Biochemist: The target is a pyridoxamine 5'-phosphate oxidase family protein from Nocardioides.

Target sequence: MDPEQDVDTHPDRSPRRLTDLAPDDCWALLEGAVVGRVAWCGPDGPHVVPVNLAVSQRQVWFRTAAYSPLLGHCRAGAPVAIEADHLDVAHRSGWSVVVTGTAEAVDGAEVPEAARLLDTWAPGSRSGHVRVLAHLVTGRRLTQPTPRLPTTEENP

Starting minibinder: MSDKELEKLLREGLKFIEENQNNPDADQDVLEAILKVLYEAEDSKDPEVQKLRSKALILFRSR

Modelled complex:
């Protein structure tokens, strides 16, 4: 009989475990992310927009409209941050990853296959490809606590 | 990780993705483990590993 698993249907509100992700884990998670956000600083404060993401060789790629303020910012080679996440609201768990780096607009001939997958998702639009050269990648994971097993060696 | 181990894990991961293409309740820990294999496989020189990796990544991202 396992009554705890069968009886308690209330949401688990126990404190979640928050851990830092190693850089390789961050990159792996980013590669599976389809949507993220690009953040940058303009003269009137911070800006954030959603973008479709692709990752290749620890570079983040996205597309943005040809006349957008974001593409102009990226042509200037200015700093950006990229954020992606997956959140499971029901289980109060998930992860987030932030890449900070320098954005660069890239002509289509130099765009890797991973970023060309973005083209199949935005048919017919004129847009520029942007790559972000990462200077720092950080990430966090929020998980349910693992059940503690009893032990006889608390104070070795 | 050897190319033989990568190929085995990629085949298993691809099968899981295909079986769960339309399953919103698919085990997220398994999906993340697959992503780690995809990440590790990026630099492999084995053509079969690269074929499996590309297919799995496309299907993963189209879920």
């Amino acid at each position: 009989m396992d009554p705890e698993q069968d009886v308690d249907t209330h949401p688990d509100r126990s404190p979640r475990r928050l851990t830092d992700l190693a850089p390789d884990d961050c990159w792996a998670l980013l590669e599976g992310a389809v949507v993220g956000r690009v953040a940058w600083c303009g003269p009137d404060g911070p800006h954030v927009v959603p973008v479709n993401l692709a990752v290749s060789q620890r570079q983040v790629w996205f597309r943005t409209a040809a006349y957008s303020p974001l593409l102009g910012h990226c042509r200037a080679g200015a700093p950006v941050a990229i954020e992606a996440d997956h959140l499971d609201v029901a289980h109060r768990s998930g992860w987030s990853v932030v890449v900070t780096g320098t954005a660069e607009a890239v002509d289509g001939a130099e765009v890797p296959e991973a970023a060309r997958l973005l083209d199949t998702w935005a048919p017919g639009s004129r847009s520029g490809h942007v790559r972000v050269l990462a200077h720092l990648v950080t990430g966090r994971r929020l998980t349910q606590p693992t059940p503690r097993l009893p032990t006889t060696e608390e104070n070795p | 990780m050897s190319d033989k181990e990568l190929e085995k894990l990629l085949r298993e991961g691809l099968k899981f993705i295909e079986e769960n293409q339309n399953n919103p309740d698919a085990d997220q820990d398994v999906l993340e483990a697959i992503l780690k294999v995809l990440y590790e496989a990026e630099d492999s020189k084995d053509p079969e590993v690269q074929k499996l990796r590309s297919k799995a990544l496309i299907l993963f991202r189209s879920r």

Structural biologist: All structures and binding effects here are computed predictions, not experimental measurements.

Biochemist: Round one mutates the binder with Q28R, R53Q and R61L. Gln28 grazes target His86, Arg53 forms a salt bridge with target Glu31, and Arg61 hydrogen-bonds to the target backbone at Glu31, Ala33 and Leu53. What happens?

Structural biologist: Predicted affinity falls sharply, and the binder has no reliable placement. Glutamine lacks the charge for a salt bridge, and leucine's side chain cannot hydrogen-bond; either could matter.

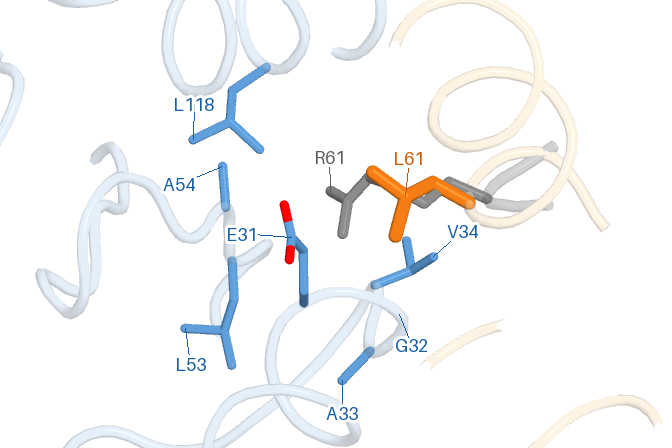
R61L overlaid on the earlier pose near target Glu31, Ala33 and Leu53, with the old side chain gray, the new orange and target residues blue. These views use one predicted model apiece and draw its polar contacts as dashes; only those that persist from model to model count as bonds in the text.

Biochemist: Round two tries L35K, K36V and E42D, all in helix 2. Leu35 rests against target Ala28, Leu29 and Gly32, Lys36 pairs with target Asp25, and Glu42 hydrogen-bonds to target Gln57's backbone.

Structural biologist: The variant comes out far behind in the prediction, with its position uncertain. Placing lysine's charge against a nonpolar patch is one plausible cost.

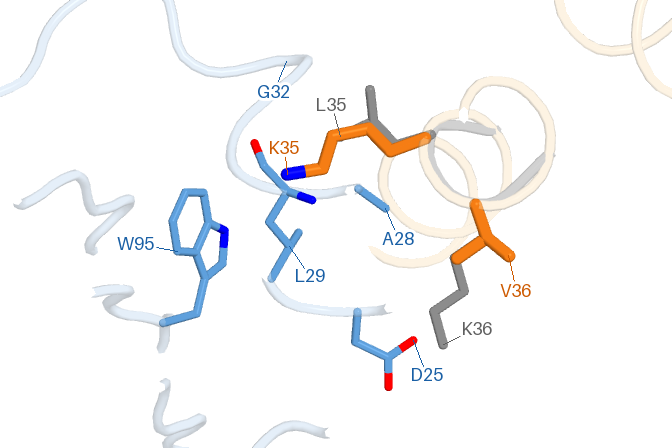
L35K and K36V overlaid on the earlier pose near target Asp25, Ala28 and Leu29.

Biochemist: What about Q28Y, E32D and E42L? Glu32 lies against target Leu29 and forms a salt bridge with target Arg141; the others meet target His86 and Gln57.

Structural biologist: The modelled interface deteriorates badly, leaving no trustworthy arrangement. Aspartate may fall short of the arginine, and leucine cannot reproduce Glu42's hydrogen bond.

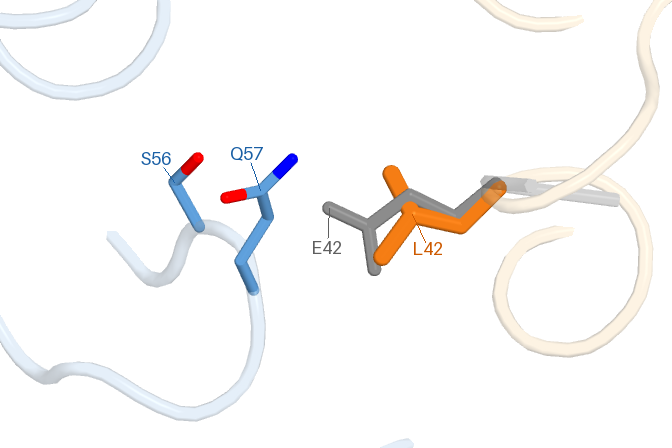
E42L overlaid on the earlier pose beside target Ser56 and Gln57.

Biochemist: Round four brings D43Q and F60R. Asp43, in a loop, brushes target Arg58; Phe60, in helix 3, covers target Gly32.

Structural biologist: The pair is predicted to weaken binding greatly, and the docking is unresolved. Glycine leaves a flat surface that probably suits a ring better than a flexible, charged chain.

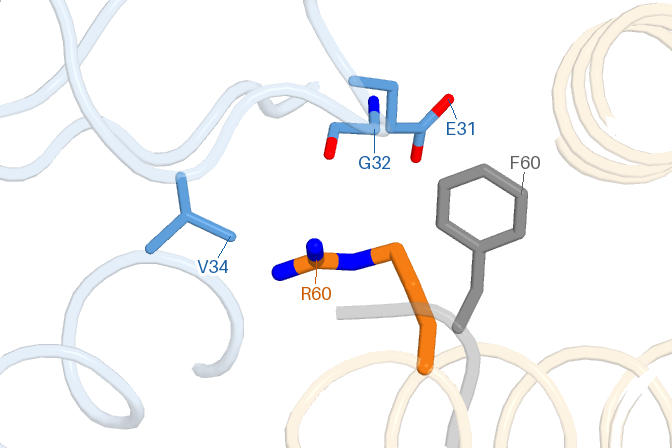
F60R overlaid on the earlier pose near target Glu31, Gly32 and Val34.

Biochemist: Next are L9G, D29K and R61K. Binder Leu9 and Asp29 make no lasting target contact, while Arg61 has its backbone hydrogen bonds and touches target Val34.

Structural biologist: This design is predicted to bind more tightly and becomes the incumbent, carrying all three mutations forward. On the target, Lys61 loses the Glu31 bond, keeps Ala33, Leu53 and Val34, and now leans on Gly32. The slimmer donor may fit better, but Gly9 and Lys29 could contribute despite still lacking steady contacts.

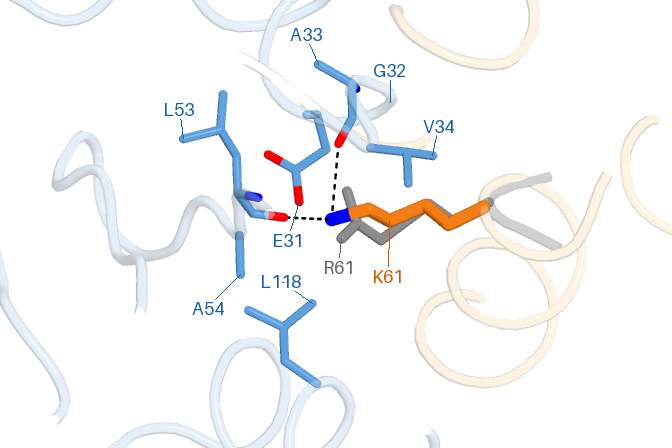
R61K beside target Gly32, Ala33, Val34 and Leu53.

Biochemist: Round six adds E32Q and E42H. Glu32 pairs with target Arg141; Glu42 hydrogen-bonds with target Gln57 but sits near the like-charged target Glu31.

Structural biologist: Predicted affinity drops steeply, with no dependable binding mode. Any relief of repulsion may be outweighed by giving up the salt bridge or Glu42's hydrogen bonds.

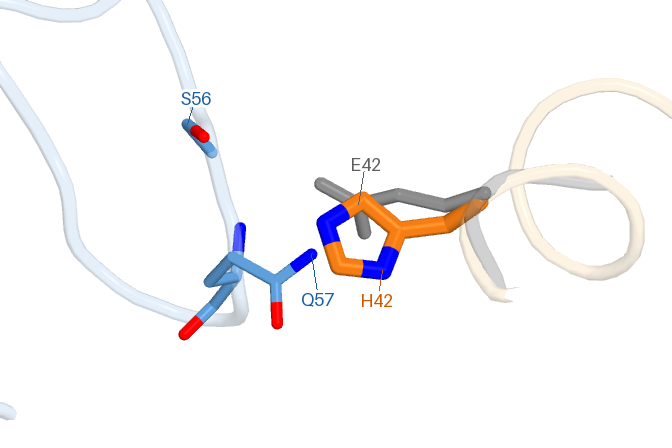
E42H overlaid on the earlier pose beside target Ser56 and Gln57.

Biochemist: And Y39D, L57I and F60Y? Tyr39 lies across target Asp24, Trp27 and Ala28, hydrogen-bonding to Asp24 and Arg58. Leu57 and Phe60 contact target Glu31 and Gly32, respectively.

Structural biologist: The variant is predicted to bind much more weakly and cannot be placed with confidence. I suspect Asp39, which removes a broad ring and brings negative charge toward target Asp24.

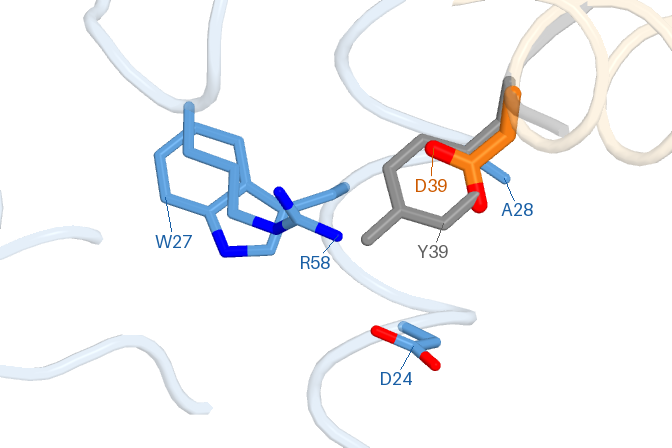
Y39D overlaid on the earlier pose near target Asp24, Trp27, Ala28 and Arg58.

Biochemist: Round eight combines L35I, R53K and K61H. Leu35 touches target Leu29 and Gly32, Arg53 pairs with target Glu31, and Lys61 bonds to the target backbone.

Structural biologist: It comes out well behind in the prediction, its orientation unsettled. The shorter side chains at binder positions 53 and 61 might miss their partners.

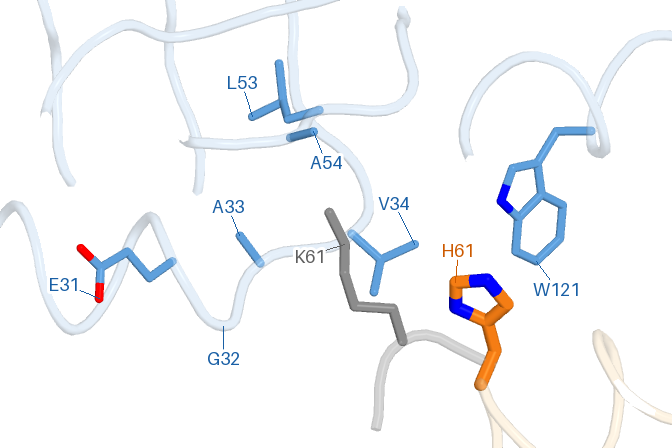
K61H near target Ala33, Val34 and Leu53.

Biochemist: Suppose L35I comes with K61L, replacing the leucine beside target Leu29 and the lysine bonded to target Ala33 and Leu53?

Structural biologist: The modelled interface again deteriorates severely, without a credible pose. Leu61 has no side-chain donor for backbone carbonyls, though Ile35 could also be responsible.

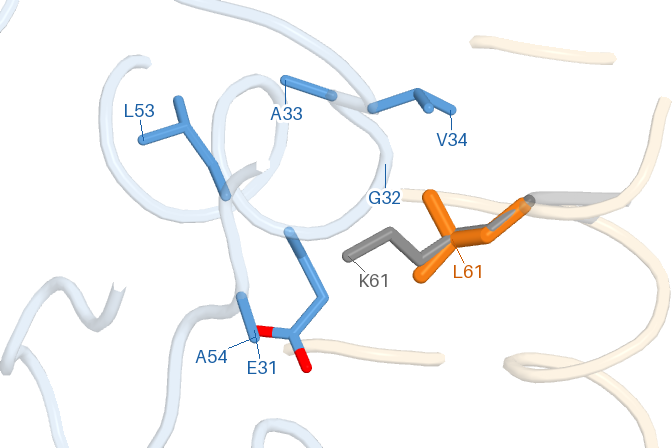
K61L overlaid on the earlier pose near target Ala33, Val34 and Leu53.

Biochemist: Round ten has Q28E, D43N and K61R. Gln28 now rests on target His86, Asp43 skims target Gln57, and Lys61 lies against target Gly32 and Val34.

Structural biologist: Predicted affinity falls a long way. Glu28 only grazes target His86, and Arg61 gives up target Gly32 while regaining the Glu31 backbone bond. Asn43 hydrogen-bonds to target Gln57, and Leu35 gains contact with target Glu31. These mixed changes don't readily explain so large a loss.

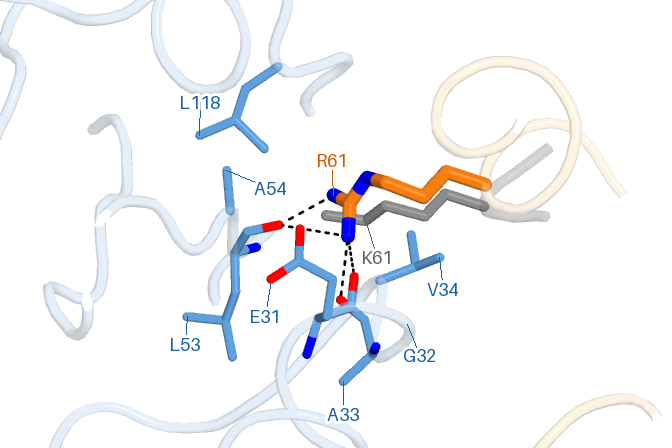
K61R beside target Glu31, Ala33, Val34 and Leu53.

Biochemist: How about Q28N with L35I, altering the contacts with target His86 and with target Leu29 and Gly32?

Structural biologist: They are predicted to weaken binding substantially, and no clear complex emerges. Isoleucine branches near the backbone and may fit poorly here, although it never appears alone.

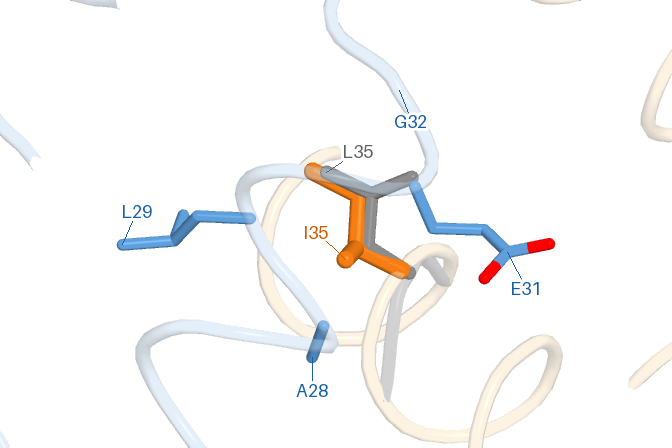
L35I overlaid on the earlier pose near target Ala28, Leu29 and Gly32.

Biochemist: Round twelve makes Y39R and L57Y. Tyr39 covers target Asp24, Trp27 and Ala28; Leu57 sits against target Glu31.

Structural biologist: The design comes out far behind in the prediction, with doubtful placement. Arginine could complement target Asp24, but perhaps the ring's shape matters more, or Tyr57 is too bulky.

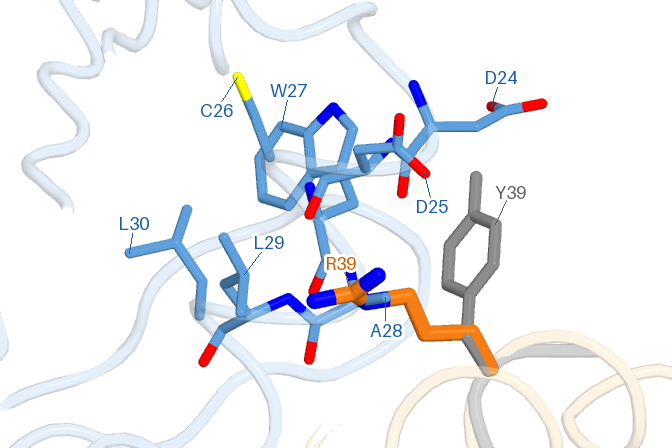
Y39R overlaid on the earlier pose near target Asp24, Trp27 and Ala28.

Biochemist: Then K36H and K61N? Lys36 forms a salt bridge with target Asp25, and Lys61 reaches the backbone of target Ala33 and Leu53.

Structural biologist: Binding is predicted to be much weaker, and the geometry is uncertain. Asparagine can donate hydrogen bonds but may be too short for that site.

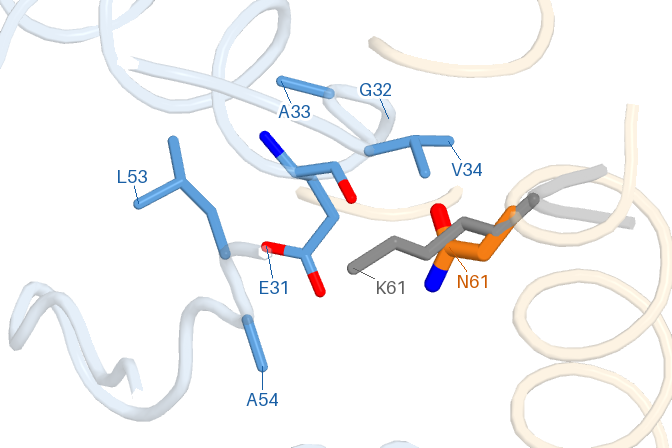
K61N overlaid on the earlier pose near target Ala33, Val34 and Leu53.

Biochemist: Round fourteen tries K36R and L38I. Lys36 pairs with target Asp25, while binder Leu38 has no persistent target contact.

Structural biologist: Predicted affinity rises, and both mutations join the incumbent. Arg36 only brushes target Asp25 and Ala28, and Ile38 still makes no steady contact. The contacts don't explain the gain, but that salt bridge appears dispensable.

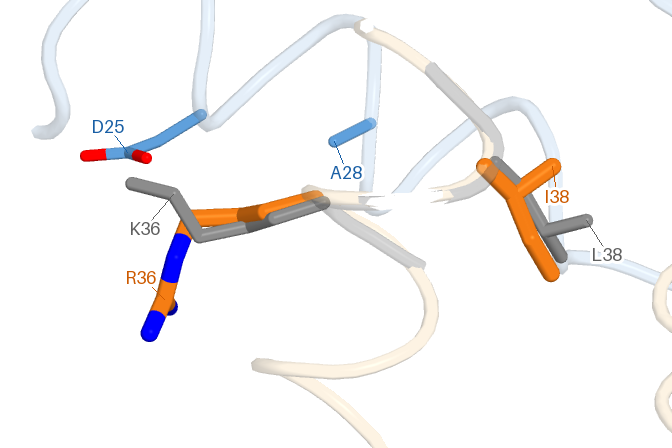
K36R and L38I with target Asp25 and Ala28.

Biochemist: What of E42H with F60Y? Glu42 hydrogen-bonds to target Gln57's backbone and side chain, and Phe60 covers target Gly32.

Structural biologist: The modelled interface deteriorates markedly. Tyr60 stays over target Gly32 and His42 still touches target Gln57, but position 42's hydrogen bonds disappear, as does one from binder Asp43 to that glutamine. Losing this network is a likely cause, though the added hydroxyl may contribute.

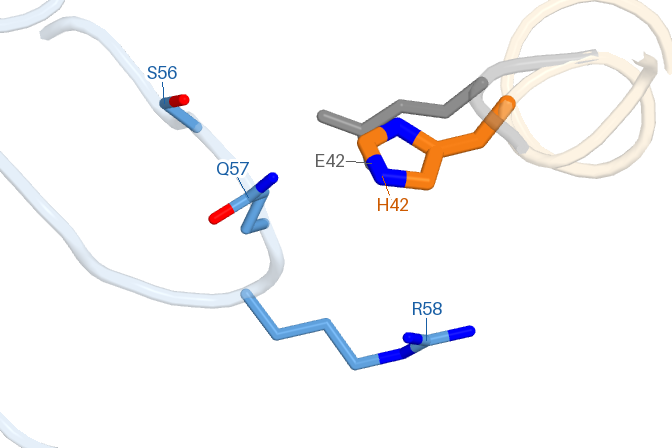
E42H beside target Ser56, Gln57 and Arg58.

Biochemist: Round sixteen brings Y39H, E42D and K61T. The original residues hydrogen-bond to target Asp24, Gln57, and the Ala33 and Leu53 backbone, respectively.

Structural biologist: The variant is predicted to bind far more weakly, with no convincing placement. Each replacement is shorter, so lost reach is a reasonable guess.

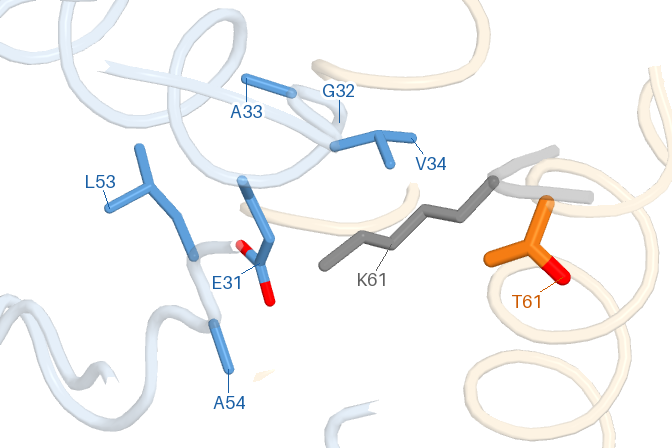
K61T overlaid on the earlier pose near target Ala33, Val34 and Leu53.

Biochemist: Which design is best overall?

Structural biologist: The round fourteen incumbent, carrying L9G, D29K, K36R, L38I and R61K. It is predicted to bind far more tightly than the start, with a confidently modelled interface.

Final sequence: MSDKELEKGLREGLKFIEENQNNPDADQKVLEAILRVIYEAEDSKDPEVQKLRSKALILFKSR

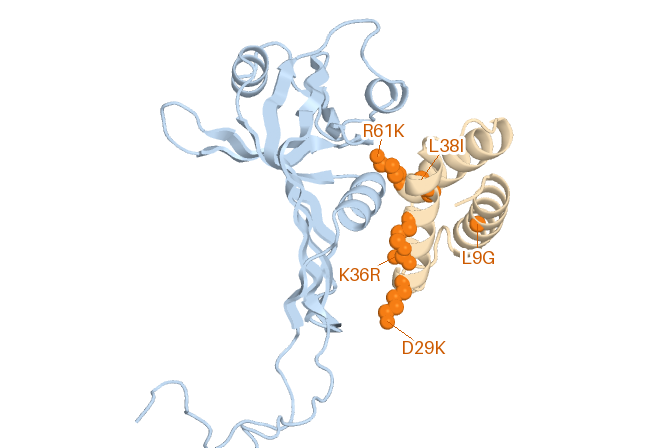
The final complex, with the target pale blue, the binder pale orange and side chains that differ from the start as orange spheres.

Biochemist: So what does this target want from a binder?

Structural biologist: The predictions favor nonpolar and aromatic side chains along the target's helix: Leu35 against Ala28, Leu29 and Gly32, Tyr39 across Asp24, Trp27 and Ala28, Leu57 against Glu31, and Phe60 over Gly32.

Around these, they favor polar groups with enough reach. Binder Glu32 and Arg53 pair with target Arg141 and Glu31, binder Glu42 and Asp43 hydrogen-bond to target Gln57, and binder Gln28 rests on target His86. Binder position 61 appears to need a long, positive donor for the target backbone at Ala33 and Leu53, with lysine in the best designs.

They disfavor shortening or neutralizing those charged side chains, putting charge at binder positions 35, 39 or 60, and even modest swaps such as L35I. Since every round changes several residues, each individual preference remains an inference.